Engineer: The target is a bacterial transcriptional regulator of the XRE family, possibly just one domain of it, and the binder is a nanobody.

Target sequence: MKLYGYRGKSNISGLRIRQARVKRKFSQEDLAKKLQLIGLDITQKTISNIENGNRIVPDYELQFYAKVLQVGILWLLGMTDDKS

Starting nanobody: QVKLEESGGGSVQTGGSLRLTCAASGRTDSILAMGWFRQAPGKEREFVSGIPLDGGTAGYADSVKGRFTISRDNAKNTVDLQMNSLKPEDTAIYYCAAAMSVDGDGGNRLSIYWGQGTQVTVSS

The two are predicted to dock like this:
């Protein structure tokens, strides 16, 4: 069941989260463990759902993805092509 | 490179307490967070608790909230896990983990380093 929609997706950052993760050669489980250790309690299954656009990404989660993936939040949101 | 050494494991009865300590040595200036994972026989390694070194809030797995407390000493590069009200299901090997920001680590900028683990056994 889809709780929310924006252009047919539950988030706009999932695509770039996947791109950054793959570029760094992290598995989804590796990403989950890194996030858990720095304070975001999230599972590999949830990361998969985020990357596929099927789970909402609350604004407070973006800082964790940006830190672990070493990209800017504006880049994650598609607001710039500059990954910083 | 960083070296993580766990201590404080052992056996205790249900309802008992143990305190685990993890000491980090070597290249510790790039540690972003430290914490604990555990692995019971036949199960995958799971998150227990973590604490960011930048003043962020400690995190806990739901199964240990209210019973376990993580604390840190940045001057000594140690973290402690106080485990109270222990249950048989807490029986596992507990691994210290450090999230590291490292340059030139085979293309990885953030890696987890693991200790060798310490056994915690809670008997009924």
């Amino acid at each position: 069941m889809k709780l929310y929609g924006y252009r047919g997706k539950s988030n706009i950052s999932g695509l770039r989260i996947r791109q950054a993760r793959v570029k760094r050669k992290f598995s989804q489980e590796d990403l989950a463990k890194k996030l858990q250790l720095i304070g975001l309690d999230i599972t590999q299954k949830t990361i998969s759902n985020i990357e596929n656009g099927n789970r909402i990404v609350p604004d407070y989660e973006l800082q964790f993805y940006a830190k672990v993936l070493q990209v800017g939040i504006l880049w994650l949101l598609g607001m710039t092509d500059d990954k910083s | 490179q960083v070296k993580l050494e766990e201590s404080g494991g052992g056996s205790v009865q249900t309802g008992g307490s143990l305190r685990l300590t993890c000491a980090a040595s070597g290249r510790t200036d790039s540690i972003l967070a430290m914490g604990w994972f555990r692995q019971a026989p036949g199960k995958e390694r799971e998150f227990v608790s973590g604490i960011p070194l930048d003043g962020g809030t400690a995190g806990y797995a739901d199964s240990v909230k209210g019973r376990f407390t993580i604390s840190r000493d940045n001057a000594k590069n140690t973290v402690d896990l106080q485990m109270n009200s222990l249950k048989p299901e807490d029986t596992a090997i507990y691994y210290c983990a450090a999230a590291m920001s490292v340059d030139g680590d085979g293309g990885n900028r953030l890696s987890i380093y693991w200790g060798q683990g310490t056994q915690v056994t809670v008997s009924s």

Where is the site?

Analyst: It covers the target's helical residues Arg24, Lys33, Lys34, Gln36, Leu37, Ile38, Phe64, Lys67 and Val68, and loop residues Phe26, Gly39, Asp41 and Gln70. Numbering is sequential along each chain, not an antibody scheme. However plausible they seem, all structures and binding effects here are computed, not measured.

Engineer: The binder's Arg109, in CDR3, rests against the target's Gln70. Is the Arg109 to Lys variant worth pursuing for binding?

Analyst: Not for binding; predicted affinity is about unchanged, so Arg109 stays. Lysine also meets Gln70, and one long, positive side chain probably serves much like another.

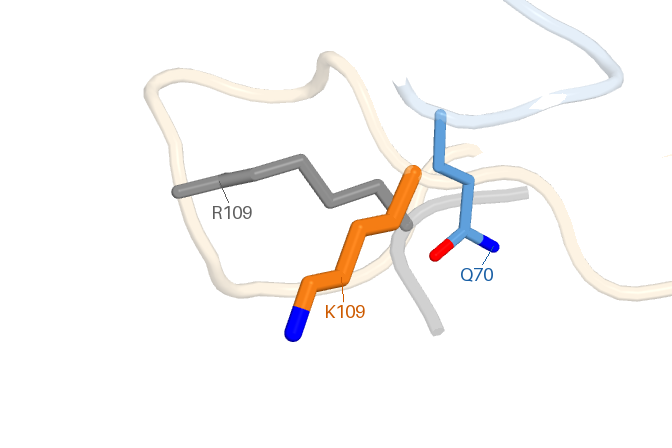
Arg109 to Lys near Gln70, with the old binder laid onto the new pose, the old side chain gray, the new one orange and target residues blue. These views use one predicted model apiece and draw its polar contacts as dashes; the text follows the consensus of the predictions, so the two can differ.

Engineer: Ala97 in CDR3 touches the target's Leu37. Does Ala97 to Gly reduce affinity?

Analyst: Yes, it reduces predicted affinity, so we keep alanine. The variant cannot be placed reliably on the target, leaving its contacts uncertain. Losing the methyl group may leave a gap beside Leu37 or loosen the base of CDR3.

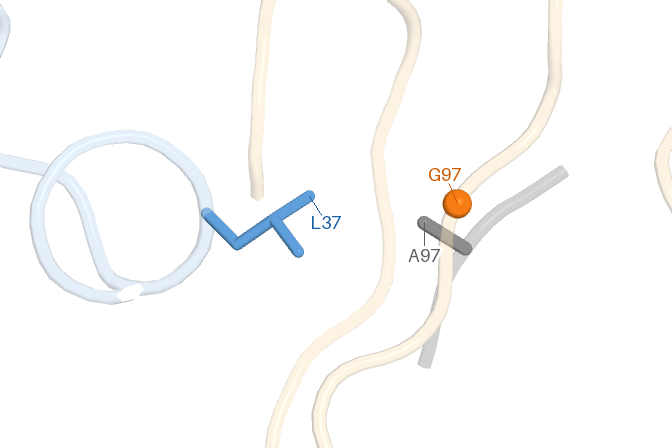
Ala97 to Gly, with the target's Leu37.

Engineer: Back to Arg109 and its Gln70 contact. What happens to binding if we go with Arg109 to Thr?

Analyst: It is predicted to improve, and this becomes the parent sequence. Threonine only grazes the target's Arg24, Phe26 and Gln70, but binder framework residues gain contacts: Phe47 with Asp41, and Trp114 with Lys33. Removing a long positive side chain near Arg24, which lysine does not achieve, may let the binder settle closer.

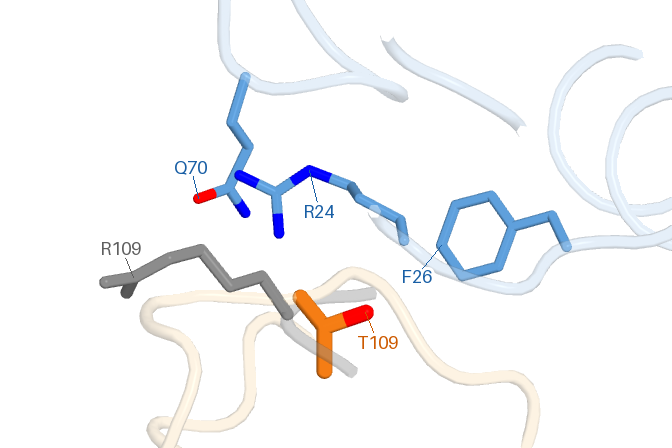
Arg109 to Thr, with the target's Arg24, Phe26 and Gln70.

Engineer: Asn108 in CDR3 just brushes the target's Arg24 and Gln70. Is Asn108 to Val tolerated without loss of affinity?

Analyst: Yes, with computed affinity about level, so Asn108 stays. Valine is equally distant from both, which suggests this side chain contributes little.

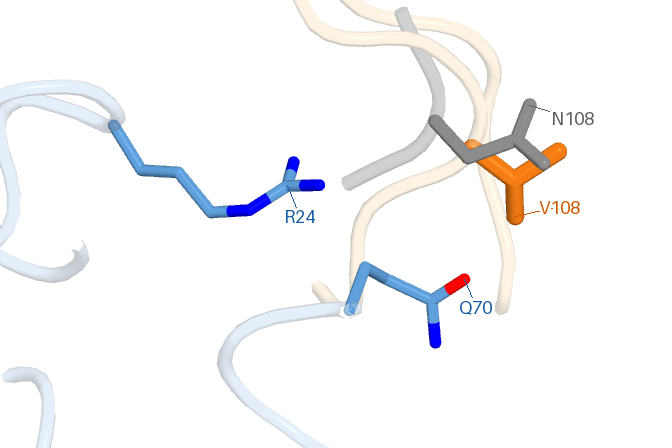
Asn108 to Val, with the target's Arg24 and Gln70.

Engineer: Ile112 in CDR3 lies against the target's Lys33, Lys34 and Leu37. Does binding get worse or better with Ile112 to Glu?

Analyst: Much worse, the prediction says, and we drop it. No dependable binding arrangement emerges. The lysines might seem to invite an acid, but isoleucine probably covers their hydrocarbon stems and Leu37, where a charge would be costly to bury.

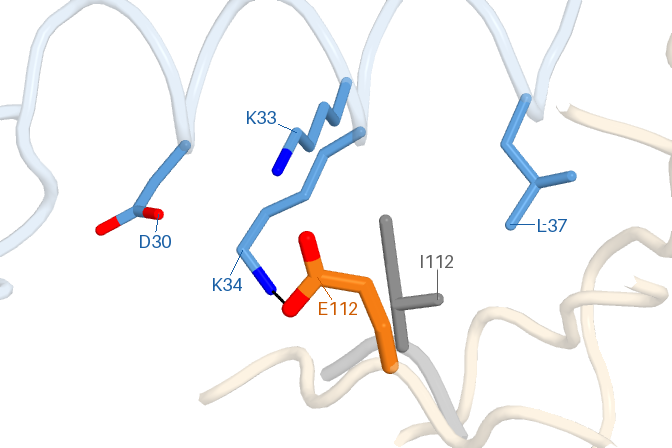
Ile112 to Glu, with the target's Asp30, Lys33, Lys34 and Leu37.

Engineer: Ala33 in CDR1 contacts the target's Leu37 and Ile38. Is Ala33 to Gly worth pursuing?

Analyst: Yes, it is predicted to bind better and joins the parent sequence. Glycine makes only faint contact with those two, while the binder's Pro52 now reaches Ile38. Removing the methyl group may let the target's helix nestle closer.

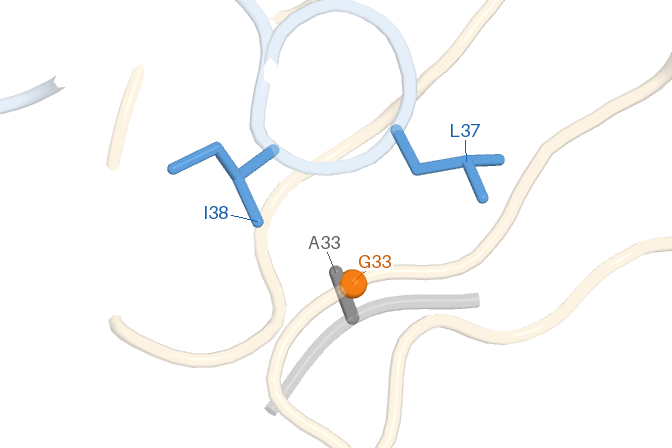
Ala33 to Gly, with the target's Leu37 and Ile38.

Engineer: Take that Pro52, in CDR2 against Ile38. Does Pro52 to Asp reduce affinity?

Analyst: No, it raises predicted affinity, and we carry it forward. Aspartate keeps the Ile38 contact and forms a salt bridge with the target's Lys67, while the binder's Asp54 loses its own bridge to that lysine. Position 52 may be the better place for a polar partner to Lys67.

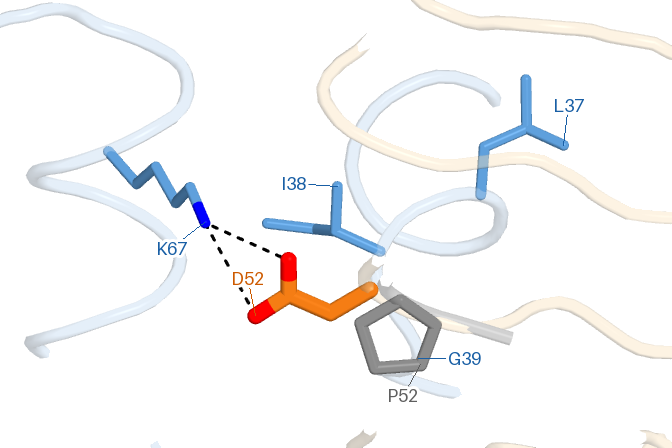
Pro52 to Asp, with the target's Leu37, Ile38, Gly39 and Lys67.

Engineer: Gly50 in CDR2 lightly skims the target's Gln36, Leu37 and Gly39. What happens with Gly50 to Ser?

Analyst: Modelled binding gets far weaker, so glycine stays. Serine hydrogen bonds to the Gln36 backbone and touches Leu37, and the binder's Asn108 gains a backbone hydrogen bond with Gln70. But the binder's Met34 loses its backbone-to-backbone hydrogen bond with Leu37, Leu32 leaves Lys67, and Asp52 leaves Ile38. Even a small side chain seems to wedge the surfaces apart.

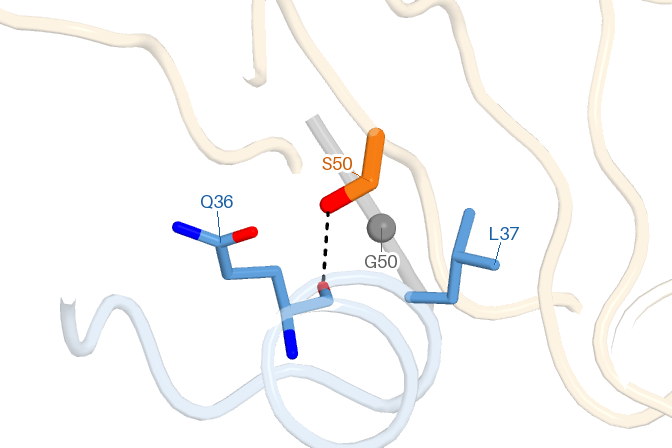
Gly50 to Ser, with the target's Gln36 and Leu37.

Engineer: Leu32 in CDR1 leans on the target's Lys67. Is Leu32 to Glu tolerated?

Analyst: No, predicted affinity is lost, and leucine stays. Glutamate keeps the contact and adds a salt bridge to Lys67, so the contacts don't explain the loss. Perhaps a second acid beside the lysine, already paired with Asp52, cannot repay the cost of shedding water.

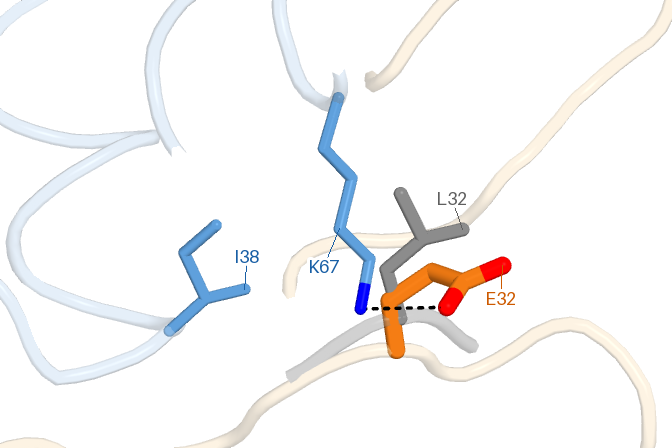
Leu32 to Glu, with the target's Ile38 and Lys67.

Engineer: Ala99 in CDR3 touches the target's Leu37. Is binding worse or better with Ala99 to Leu?

Analyst: Better, by prediction, and this is the new parent sequence. Leucine meets both Leu37 and Lys34. The binder's Leu110 gives up its packing against Lys34, and Asn108 gains a hydrogen bond to Gln70. The larger nonpolar side chain probably fills spare room along the helix.

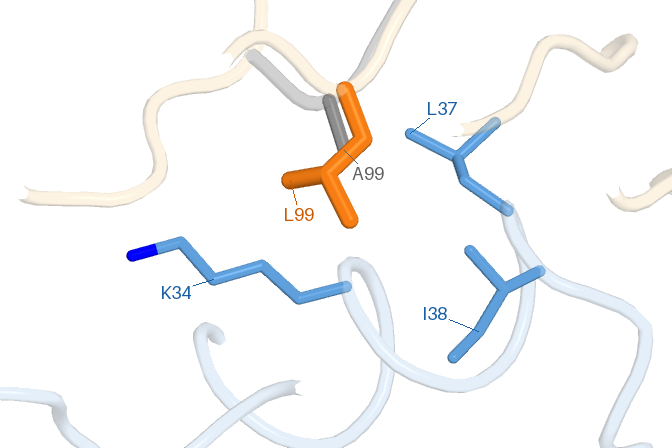
Ala99 to Leu, with the target's Lys34, Leu37 and Ile38.

Engineer: Asn108 now has that Gln70 bond and a backbone hydrogen bond with the target's Arg24. Is Asn108 to Ser worth pursuing?

Analyst: Not for binding; the prediction hardly moves, and asparagine remains. Serine keeps both bonds. Together with the valine result, this suggests a permissive position.

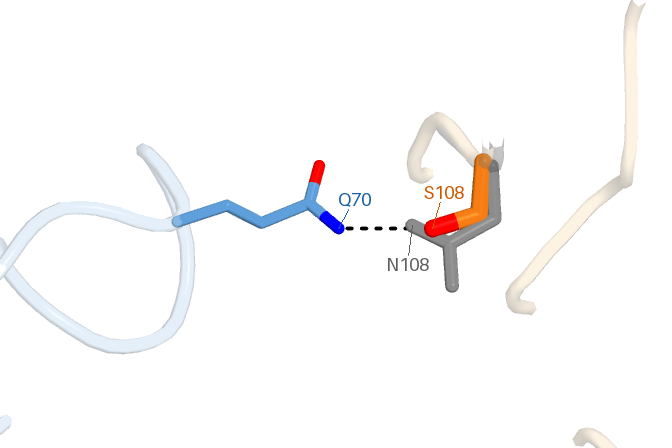
Asn108 to Ser, with the target's Gln70.

Engineer: Leu110 in CDR3 has a backbone hydrogen bond with the target's Lys34 and sits against Val68. Does Leu110 to Met reduce affinity?

Analyst: No, it leaves predicted affinity about as is, and we keep leucine. Methionine preserves both interactions and reaches Gln70, while the binder's Asn108 loses its bond there. The gain and loss may cancel.

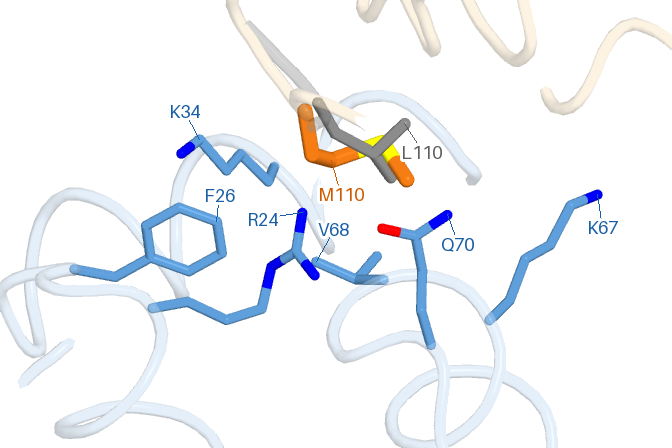
Leu110 to Met, with the target's Arg24, Phe26, Lys34, Lys67, Val68 and Gln70.

Engineer: Ala58 in CDR2 has only glancing contact with the target's Gly39. What happens with Ala58 to Arg?

Analyst: Nothing really; computed binding is roughly unchanged, so alanine stays. Arginine comes no closer to Gly39 and probably points into solvent.

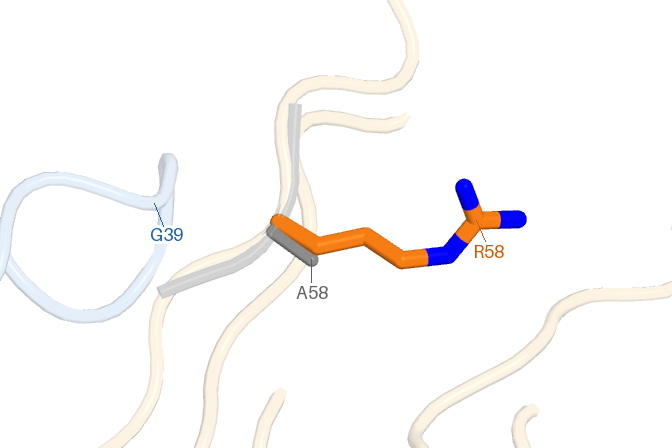
Ala58 to Arg, with the target's Gly39.

Engineer: The binder's Asp52 touches Ile38 and forms the salt bridge with Lys67. Is Asp52 to Tyr tolerated?

Analyst: Yes, with predicted affinity about the same, so aspartate is retained. Tyrosine lies against Ile38 and Lys67 and hydrogen bonds to the lysine, while the binder's Leu32 loses contact with it. A neutral polar partner with more packing can apparently replace the charge.

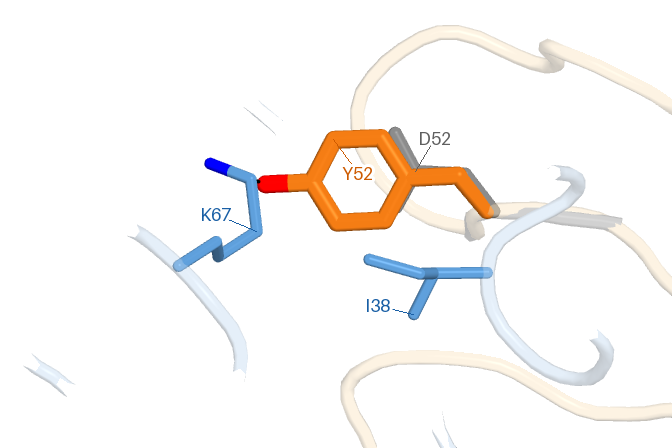
Asp52 to Tyr, with the target's Ile38 and Lys67.

Engineer: Back to Ile112, against the target's Lys33, Lys34 and Leu37. Is binding worse or better with Ile112 to Pro?

Analyst: Far worse in the prediction, so isoleucine stays. Proline reaches only Leu37. The binder's Asn108 loses its bonds with Arg24 and Gln70, and framework Lys65 loses a salt bridge with the target's Asp41. Like glutamate, proline probably fails to supply isoleucine's nonpolar cover, and it may also distort the backbone.

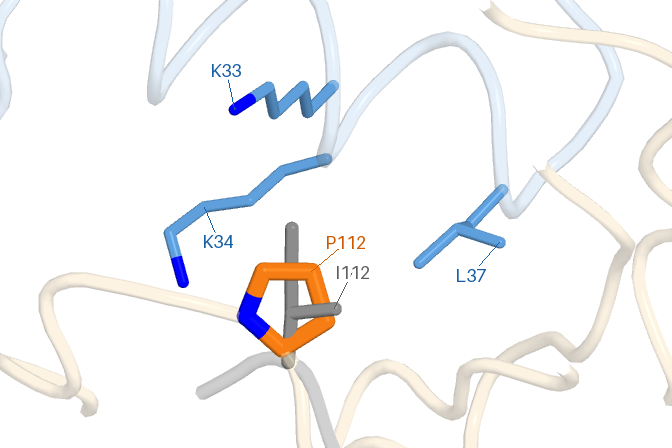
Ile112 to Pro, with the target's Lys33, Lys34 and Leu37.

Engineer: Gly59 in CDR2 sits at the fringe of the target's Gly39. Is Gly59 to Lys worth pursuing?

Analyst: No, it is predicted to bind far worse and is set aside. Lysine presses on Gly39, and the binder loses both the Met34 backbone bond with Leu37 and the Asp52 salt bridge with Lys67. An unfavorable approach between the binder's Asp62 and the target's Asp41 also disappears, evidently without compensating. The added bulk probably displaces the binder.

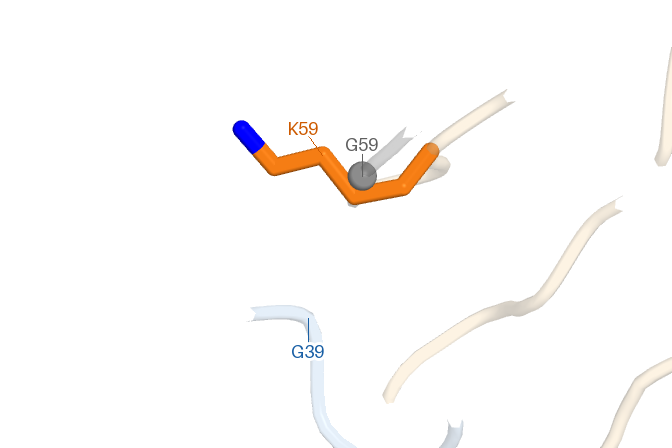
Gly59 to Lys, with the target's Gly39.

Engineer: Which design is best overall?

Analyst: The one combining Ala33 to Gly, Pro52 to Asp, Ala99 to Leu and Arg109 to Thr. It is predicted to bind far better than the start, with a confidently modelled interface.

Final nanobody: QVKLEESGGGSVQTGGSLRLTCAASGRTDSILGMGWFRQAPGKEREFVSGIDLDGGTAGYADSVKGRFTISRDNAKNTVDLQMNSLKPEDTAIYYCAALMSVDGDGGNTLSIYWGQGTQVTVSS

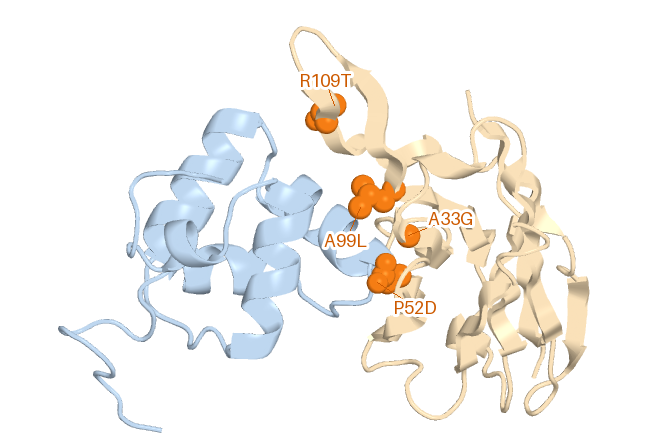
The final complex, with the target pale blue, the binder pale orange and side chains that differ from the start as orange spheres.

Engineer: So what does this target want from a binder?

Analyst: The predictions favor nonpolar cover over its Lys33, Lys34 and Leu37, supplied by the binder's Ile112, Leu99 and Ala97, with framework Phe37 and Trp114 alongside. They favor glycine at binder positions 33, 50 and 59, probably for a close fit that preserves the Met34 backbone bond to Leu37. The target's Lys67 suits aspartate or tyrosine at 52, with leucine at 32. Threonine is preferred to a long positive side chain at 109, leucine or methionine serves at 110, and 58 and 108 tolerate the substitutions tried.

They disfavor glutamate or proline at 112, glycine at 97, glutamate at 32, and added bulk at 50 or 59. A new hydrogen bond or salt bridge is no guarantee of better predicted binding, especially if it disturbs the fit around Leu37.